Nanobody mutations against a BolA family transcriptional regulator from Rhodobiaceae bacterium

Target: MTQVCQIIEQKLRDTYTPQYLHISDESHLHAGHSGARPEGETHFRVHMVAALFDAMNRIDRQRHVLDCLADELQGPVHALALKLQSPKEAEKT

Starting nanobody, numbered sequentially along the chain: QVQLQESGGGLVQAGGSLRLSCAASGSIFSIYVITWYRQAPGKQREWVATMTQDGRITYASSVEGRFTLSRDNAKNTVYLQMNSLKPEDTAVYYCNLVDIFRSYWGQGTQVTVSS

Modelled complex:
């Protein structure tokens, strides 16, 4: 686990207490695109299941997570692909 | 800021009932989400039920119809009424209260359902 990924994971676990969290660094899929760097850690995919999302619609969930990770998005992270579910929603998938 | 103390666990025969309480040291009026989880030995933590601030409640399929989640803001307490208990409900039960950026956990209370 890389340093940027560890920071993202810690922030998400502290804020959302997720029952499921998976983070992948997809920077290699964007090599040669705008925003990609040779050292990676610029593009992440996050799948998170958290009870807090029962209190939020889809737009609010995305906004909340982007606010949580604002420092990383102003720095090395150029893109986040987010799949954000409540526990009940995750039972149906 | 908020400390939680769970109580009400114990040993009960299958088909019996228990009411778990989660008492908060401060006001729970502003809490956005109230959640119960449980964890049996050697298993991953399992979601049980969630209540949002507007009072909407969702239950895990394994407990729906048997468990009831409620809150009493005047007493700063959350309850989980567990009816028709099964041996499969045996676990440590944890309450979790969340405001917009912080979560609070209790220490857990053991529930053991004997056949």
């Amino acid at each position: 686990m890389t340093q940027v990924c560890q920071i993202i994971e810690q922030k998400l676990r502290d804020t959302y207490t997720p029952q499921y969290l998976h983070i992948s660094d997809e920077s290699h899929l964007h090599a040669g695109h705008s925003g990609a760097r040779p050292e990676g850690e610029t593009h992440f995919r996050v799948h998170m299941v958290a009870a807090l999302f029962d209190a939020m619609n889809r737009i609010d969930r995305q906004r909340h997570v982007l606010d949580c990770l604002a420092d990383e998005l102003q720095g090395p992270v150029h893109a986040l692909a987010l799949k954000l579910q409540s526990p009940k929603e995750a039972e149906k998938t | 800021q908020v400390q939680l103390q769970e109580s009400g666990g114990g040993l009960v025969q299958a088909g019996g009932s228990l009411r778990l309480s989660c008492a908060a040291s401060g006001s729970i009026f502003s809490i956005y989400v109230i959640t119960w989880y449980r964890q049996a030995p050697g298993k991953q933590r399992e979601w049980v039920a969630t209540m949002t601030q507007d009072g909407r409640i969702t239950y895990a399929s394994s407990v729906e119809g048997r468990f009831t989640l409620s809150r009493d803001n005047a007493k700063n307490t959350v309850y989980l009424q567990m009816n028709s208990l099964k041996p499969e409900d045996t676990a440590v039960y944890y309450c979790n209260l969340v405001d917009i950026f912080r979560s609070y956990w209790g220490q857990g209370t053991q529930v053991t359902v004997s056949s």

Nothing was measured, and all structures and effects on binding were predicted by a model.

1. Phenylalanine in place of Val98 and histidine in place of Ser103, both in CDR3, brought a large predicted loss in complex formation. Val98 had packed against target Leu52, and Ser103 had hydrogen-bonded to target Thr17. The mutant could not be placed reliably, perhaps because the rings crowded these sites. The starting sequence remained the working design.

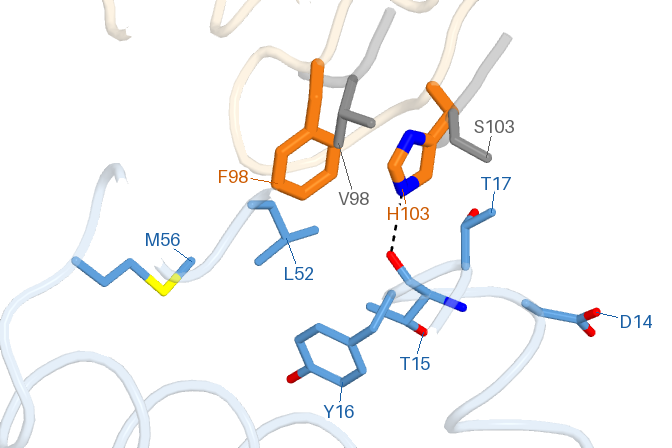
Phe98 and His103 near target Thr17 and Leu52, with old side chains gray, new ones orange and target residues blue. In every panel, a dashed line is a polar contact in that particular model; some don't hold up in repeat predictions, and the text doesn't count them.

2. The mutant with glutamate in place of Gln53 (CDR2), asparagine in place of Asp99 and glycine in place of Ser103 was predicted to bind more strongly. Glu53 grazed target Ala55, Asn99 brushed Thr15 and Leu52, and Gly103 traded the Thr17 hydrogen bond for light contact with Asp14, Thr15 and Thr17. Framework Tyr37 and Trp47 gained packing on target Gln19 and Glu91, respectively. No mutation could be credited alone, and all three entered the working design.

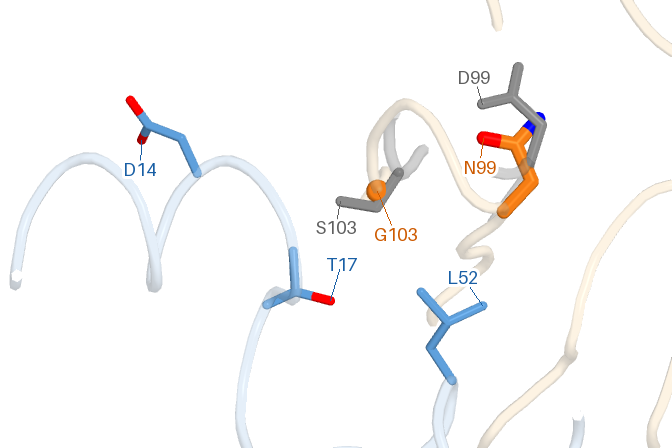
Gly103 and Asn99 with target Asp14, Thr17 and Leu52.

3. Leucine in place of Glu53 and glutamine in place of Arg102 (CDR3) rendered the modelled binder far less potent, with no dependable pose. Glu53 had only skimmed target Ala55, and Arg102 target Asp14 and Thr15. Such faint contacts did not explain the loss, and both mutations were dropped.

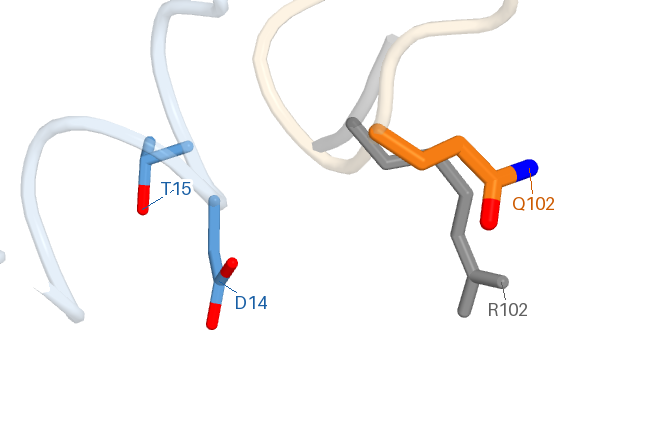
Gln102 with target Asp14 and Thr15.

4. With arginine in place of Tyr59 (CDR2), histidine in place of Ile100 (CDR3) and serine in place of Gly103, the predicted interaction was strongly disfavoured. The backbones of Tyr59 and Ile100 had hydrogen-bonded to target Lys88 and His64, respectively. Arginine may have been repelled by the lysine, but the pose was too uncertain to tell. None was kept.

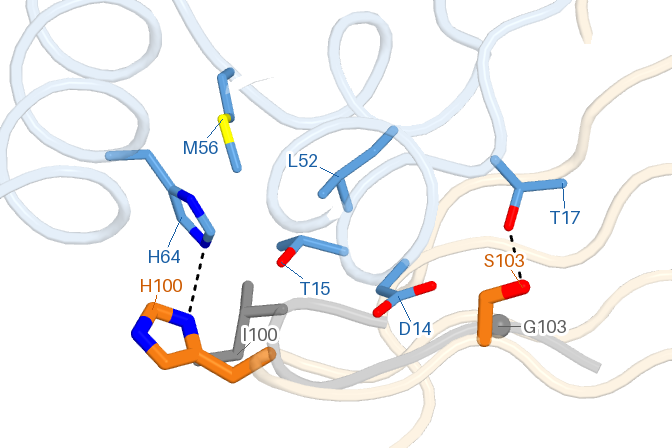
His100 and Ser103 with target Asp14, Thr17, Leu52 and His64.

5. Glutamate in place of Asn99 caused a large loss in predicted binding and left the complex poorly defined. Asn99 had lain lightly against target Thr15 and Leu52. The starting design had accommodated aspartate here, so the acid's longer reach may have mattered more than its charge. Asn99 stayed.

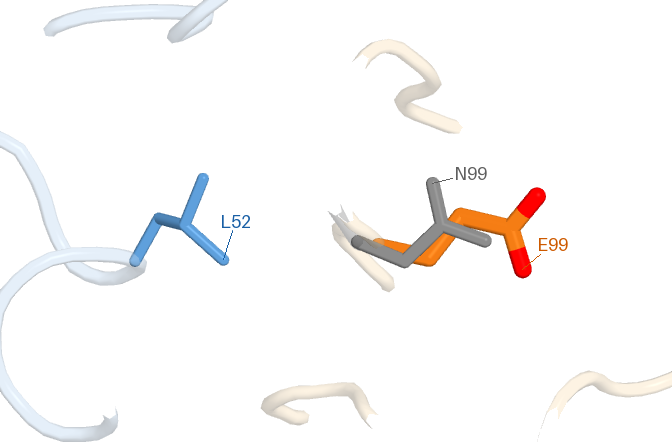
Glu99 with target Leu52.

6. All told, the mutant with serine in place of Phe29 (CDR1) and methionine in place of Tyr59 was predicted to bind more strongly. Position 29 made no lasting contact either way, and Met59 kept the backbone hydrogen bond to target Lys88, which needed no aromatic ring. Tyr37 and Trp47 lost their packing on target Gln19 and Glu91, so the contacts did not account for the gain. Both mutations were carried forward.

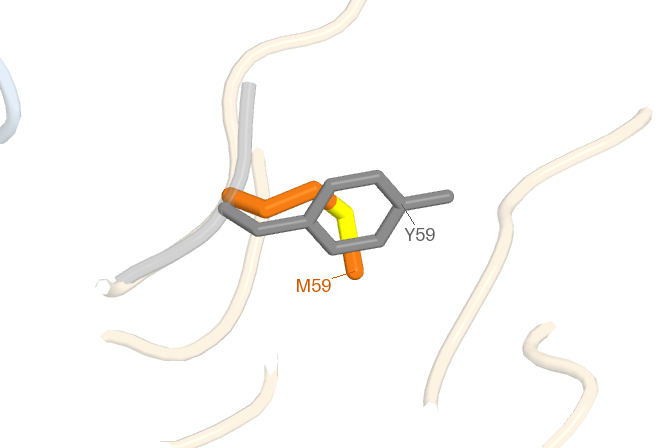
Met59, with no target residue near enough to draw.

7. Threonine in place of Phe101 and tyrosine in place of Arg102 made the binder far less potent in the model. Both CDR3 residues had brushed target Asp14 and Thr15, and afterwards only Thr101 grazed Asp14. Trp47, Thr50 and Ser61 gained contacts with target Glu91, Asp54 and Lys88, respectively, but Ile100 lost its hydrogen bond to His64. A disturbed CDR3 may have outweighed those gains, and the pair was discarded.

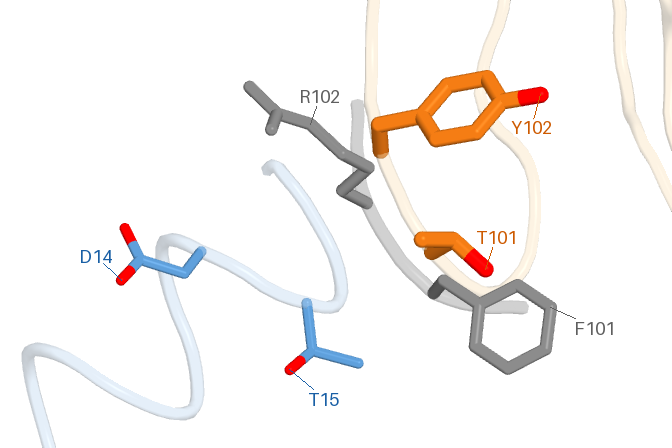
Thr101 and Tyr102 with target Asp14 and Thr15.

8. Under aspartate in place of Thr50 (CDR2), tyrosine in place of Asn96 (CDR3) and phenylalanine in place of Ile100, the computed interaction was heavily disfavoured and no clear arrangement emerged. Thr50 had grazed target Ala51 and Asp54, Asn96 had grazed Thr17, and Ile100 had bonded to His64. Repulsion from Asp54 or crowding by the rings were possible causes. The working design stood.

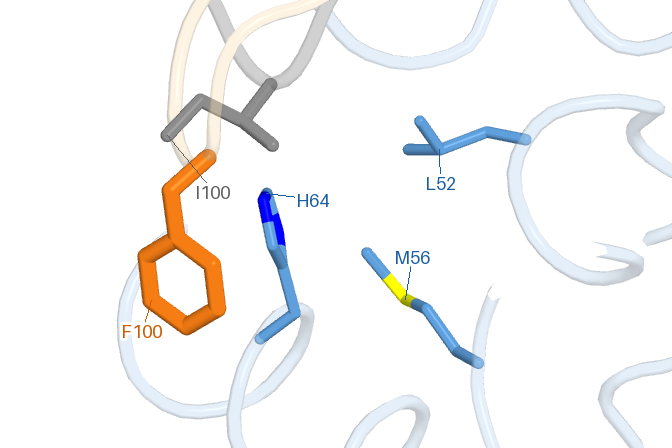
Phe100 with target Leu52, Met56 and His64.

9. Isoleucine in place of both Thr52 (CDR2) and Asn99 led to a large predicted loss. Ile52 packed on target Ala55 as well as Asp54, and Phe101 reached target His64, but Ile99 lost touch with the target. Arg56 and Ile100 lost their hydrogen bonds to target Asp54 and His64, and Val98 its packing on Tyr16. The added hydrophobic contact apparently did not compensate, and neither mutation was retained.

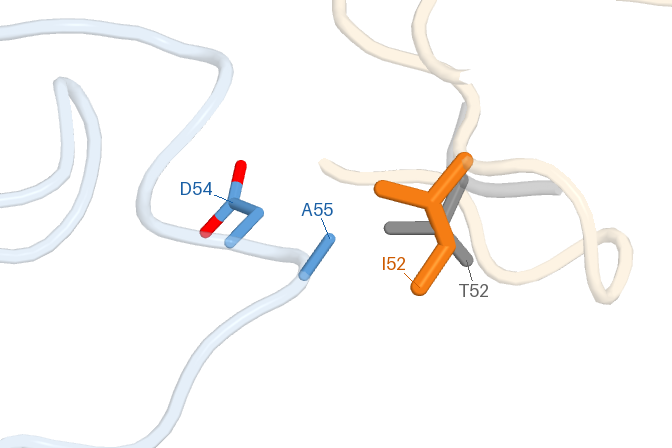
Ile52 with target Asp54 and Ala55.

10. The mutant with histidine in place of Gly103 was expected to bind more weakly. Where glycine had made only glancing contact, histidine packed on target Thr17 and hydrogen-bonded to it. However, Val98 came off target Tyr16 and Ile100 lost its bond to His64, suggesting that the side chain gained its contacts by shifting the rest of CDR3. Glycine was kept.

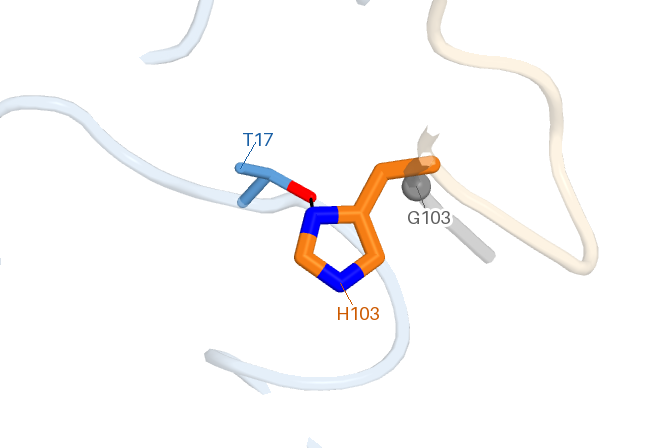
His103 with target Thr17.

11. Arginine in place of Thr52 and tyrosine in place of Gly103 sharply lowered predicted potency. Thr52 had packed on target Asp54, and Gly103 had lain by Asp14, Thr15 and Thr17. Although arginine could in principle pair with Asp54, the model found no convincing complex, possibly because of the added bulk. Both were set aside.

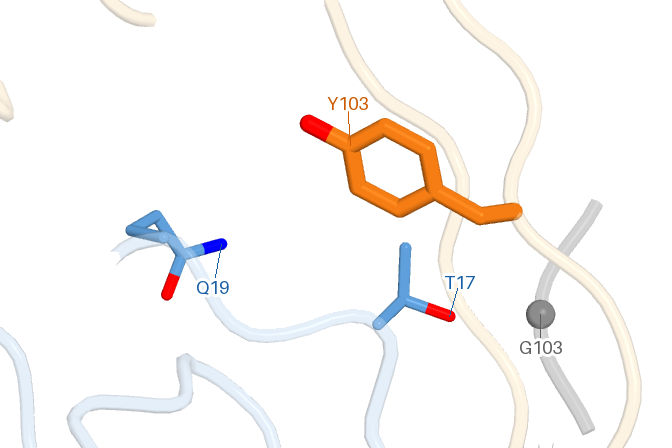
Tyr103 with target Thr17 and Gln19.

12. With methionine in place of Ile34 (CDR1) and lysine in place of Arg56 (CDR2), the modelled interaction was favoured. Position 34 stayed clear of the target, and lysine preserved arginine's positive charge and its hydrogen bond to the backbone of target Asp54. Thr52 gained packing on target Ala55, while Ser61 and Asn96 gained hydrogen bonds to Lys88 and Thr17, respectively. The pair may have seated the binder better, and both joined the working design.

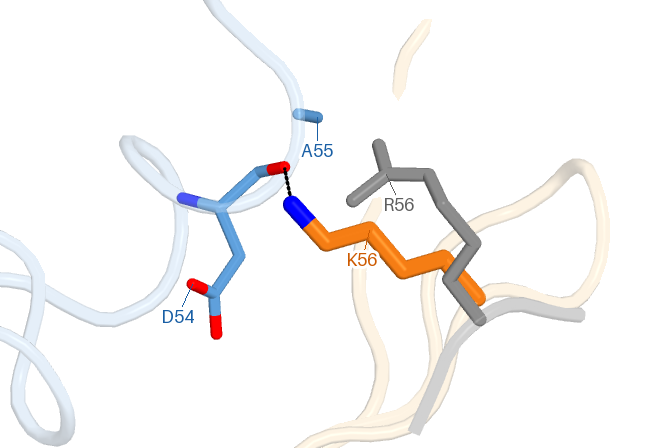
Lys56 with target Asp54 and Ala55.

13. For arginine in place of Thr58 (CDR2) and asparagine in place of Phe101, the predicted consequence was a large loss, with no trustworthy pose. Thr58 had packed on target Asp54 and hydrogen-bonded to it, whereas Phe101 had merely brushed Thr15. A long cation near target Lys88 may have been a poor substitute for the compact hydroxyl. Neither mutation was adopted.

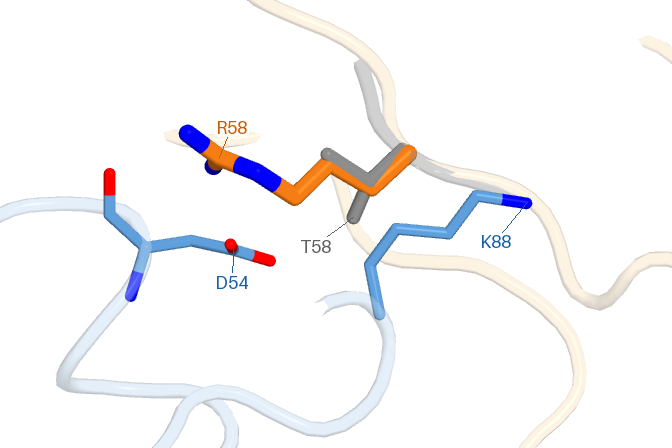
Arg58 laid onto the earlier design's pose, with target Asp54 and Lys88.

14. Overall, the mutant with threonine in place of Val33 (CDR1) and of Phe101 was predicted to bind more weakly. Thr33 packed on target Ala51 and Leu52 as valine had, and Thr101 grazed Asp14 in addition to Thr15. With contacts so similar, a hydroxyl against that nonpolar patch or the loss of the ring could have been responsible. The working design was unchanged.

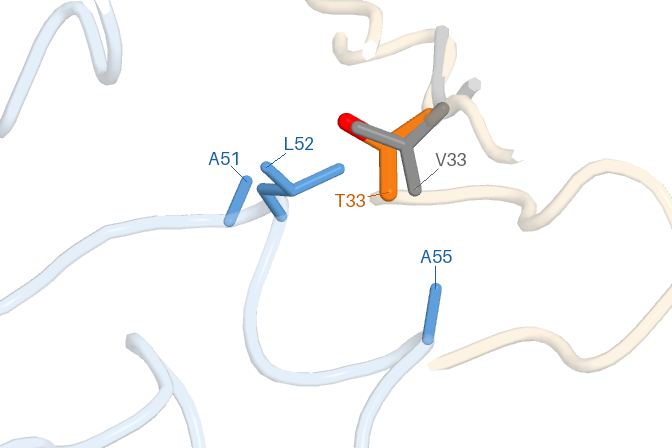
Thr33 with target Ala51, Leu52 and Ala55.

15. Asparagine in place of Arg102 and proline in place of Gly103 left the binder far less potent by prediction. Asn102 lost arginine's light contact with target Asp14 and Thr15. Gly103 had by now formed a backbone-to-backbone hydrogen bond with Asp14, which proline, lacking an amide hydrogen, did not reproduce. Lys56 gained a salt bridge to target Asp54 and Ile100 packed on His64, but Ser61, Asn96 and Val98 lost their respective holds on Lys88, Thr17 and Tyr16. Both mutations were dropped.

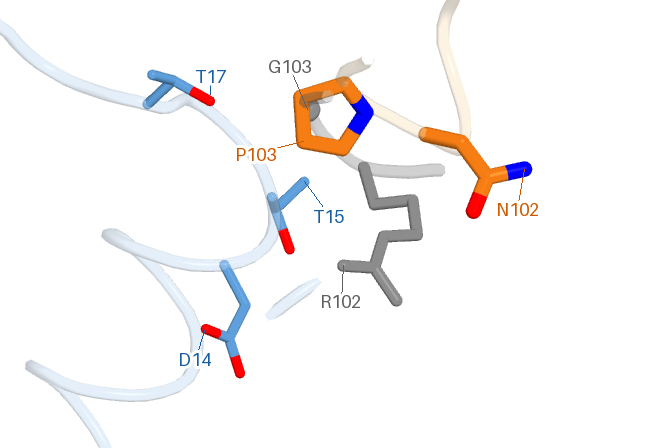
Asn102 and Pro103 with target Asp14, Thr15 and Thr17.

16. Under glycine in place of Ser30 (CDR1), the computed interaction was favoured. Neither residue touched the target consistently, so contacts offered no explanation, although glycine may have let the loop relax. The mutant became the working design.

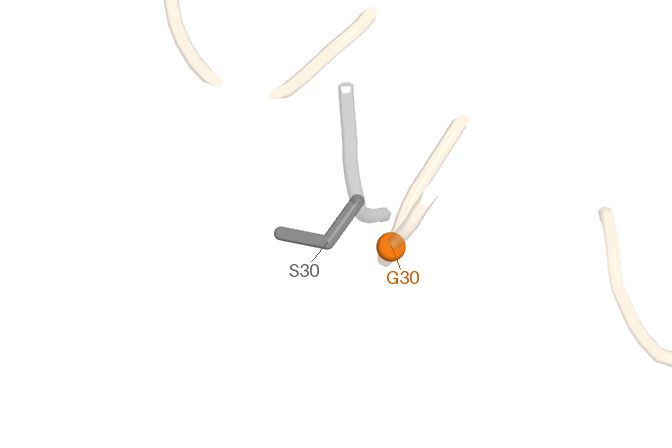
Gly30, with no target residue close enough to show.

17. Tyrosine in place of Val33, lysine in place of Thr50 and valine in place of Thr58 gave a large predicted loss and an unresolved complex. Val33 had packed on target Ala51 and Leu52, Thr50 had skimmed Ala51 and Asp54, and Thr58 had lain against Asp54 and Lys88. Valine could not supply threonine's hydrogen bond to Asp54, and the two larger residues may not have fitted. None was kept.

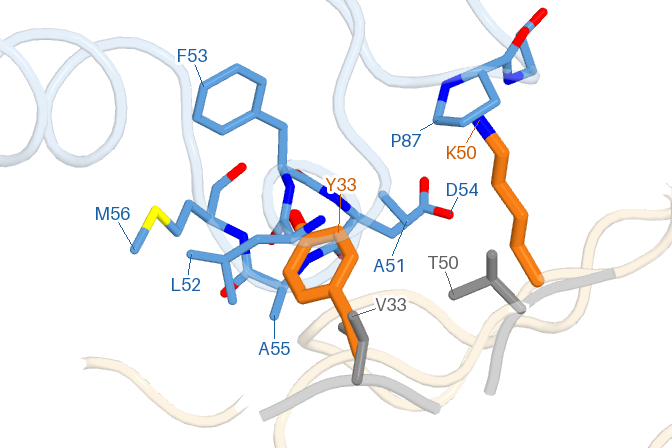
Tyr33 and Lys50 laid onto the earlier design's pose, with target Ala51, Leu52, Asp54 and Lys88.

Mutant 16 was the best design, with a confidently modelled interface and far better predicted binding than the start. It carried Ser29, Gly30, Met34, Glu53, Lys56, Met59, Asn99 and Gly103.

Final sequence: QVQLQESGGGLVQAGGSLRLSCAASGSISGIYVMTWYRQAPGKQREWVATMTEDGKITMASSVEGRFTLSRDNAKNTVYLQMNSLKPEDTAVYYCNLVNIFRGYWGQGTQVTVSS

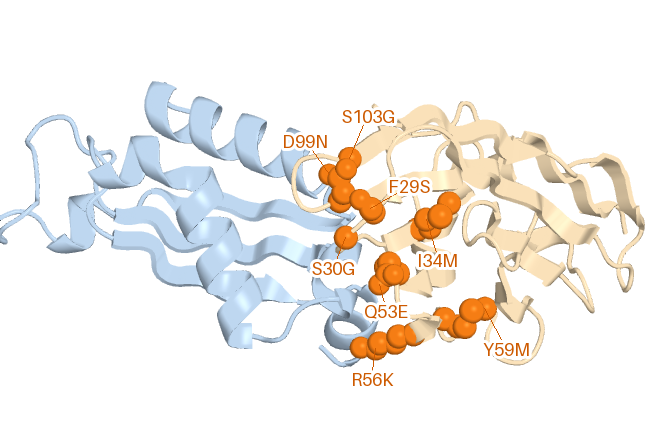
The whole final complex, with the target pale blue, the binder pale orange and side chains differing from the start as orange spheres.

The predictions favoured compact side chains against the target's helical Ala51 and Leu52, supplied by binder Val33, Thr35 and Val98, the last also reaching target Tyr16. Around target Asp54 and Ala55, they favoured packing from Thr52 and hydrogen bonds from Lys56 and the Thr58 hydroxyl. Target Pro87, Lys88 and Glu91 were held by aromatic Trp47, the Met59 backbone, polar Ser61 and acidic Glu64, which formed a salt bridge with Lys88.

In CDR3, the modelled interface favoured Ile100 packing and backbone-bonding to target His64, asparagine at 99, and glycine at 103, whose backbone bonded to target Asp14. Asn96 and framework Trp105 met target Thr17 with a hydrogen bond and packing, respectively. The predictions argued against glutamate at 99, histidine at 103 and, more generally, new contacts gained at the expense of those with target Tyr16 and His64. Mutants with bulkier residues at 33, 50, 52, 58, 98 or 100, or lacking Phe101 or Arg102, also fared worse, though those mutations were never tested alone.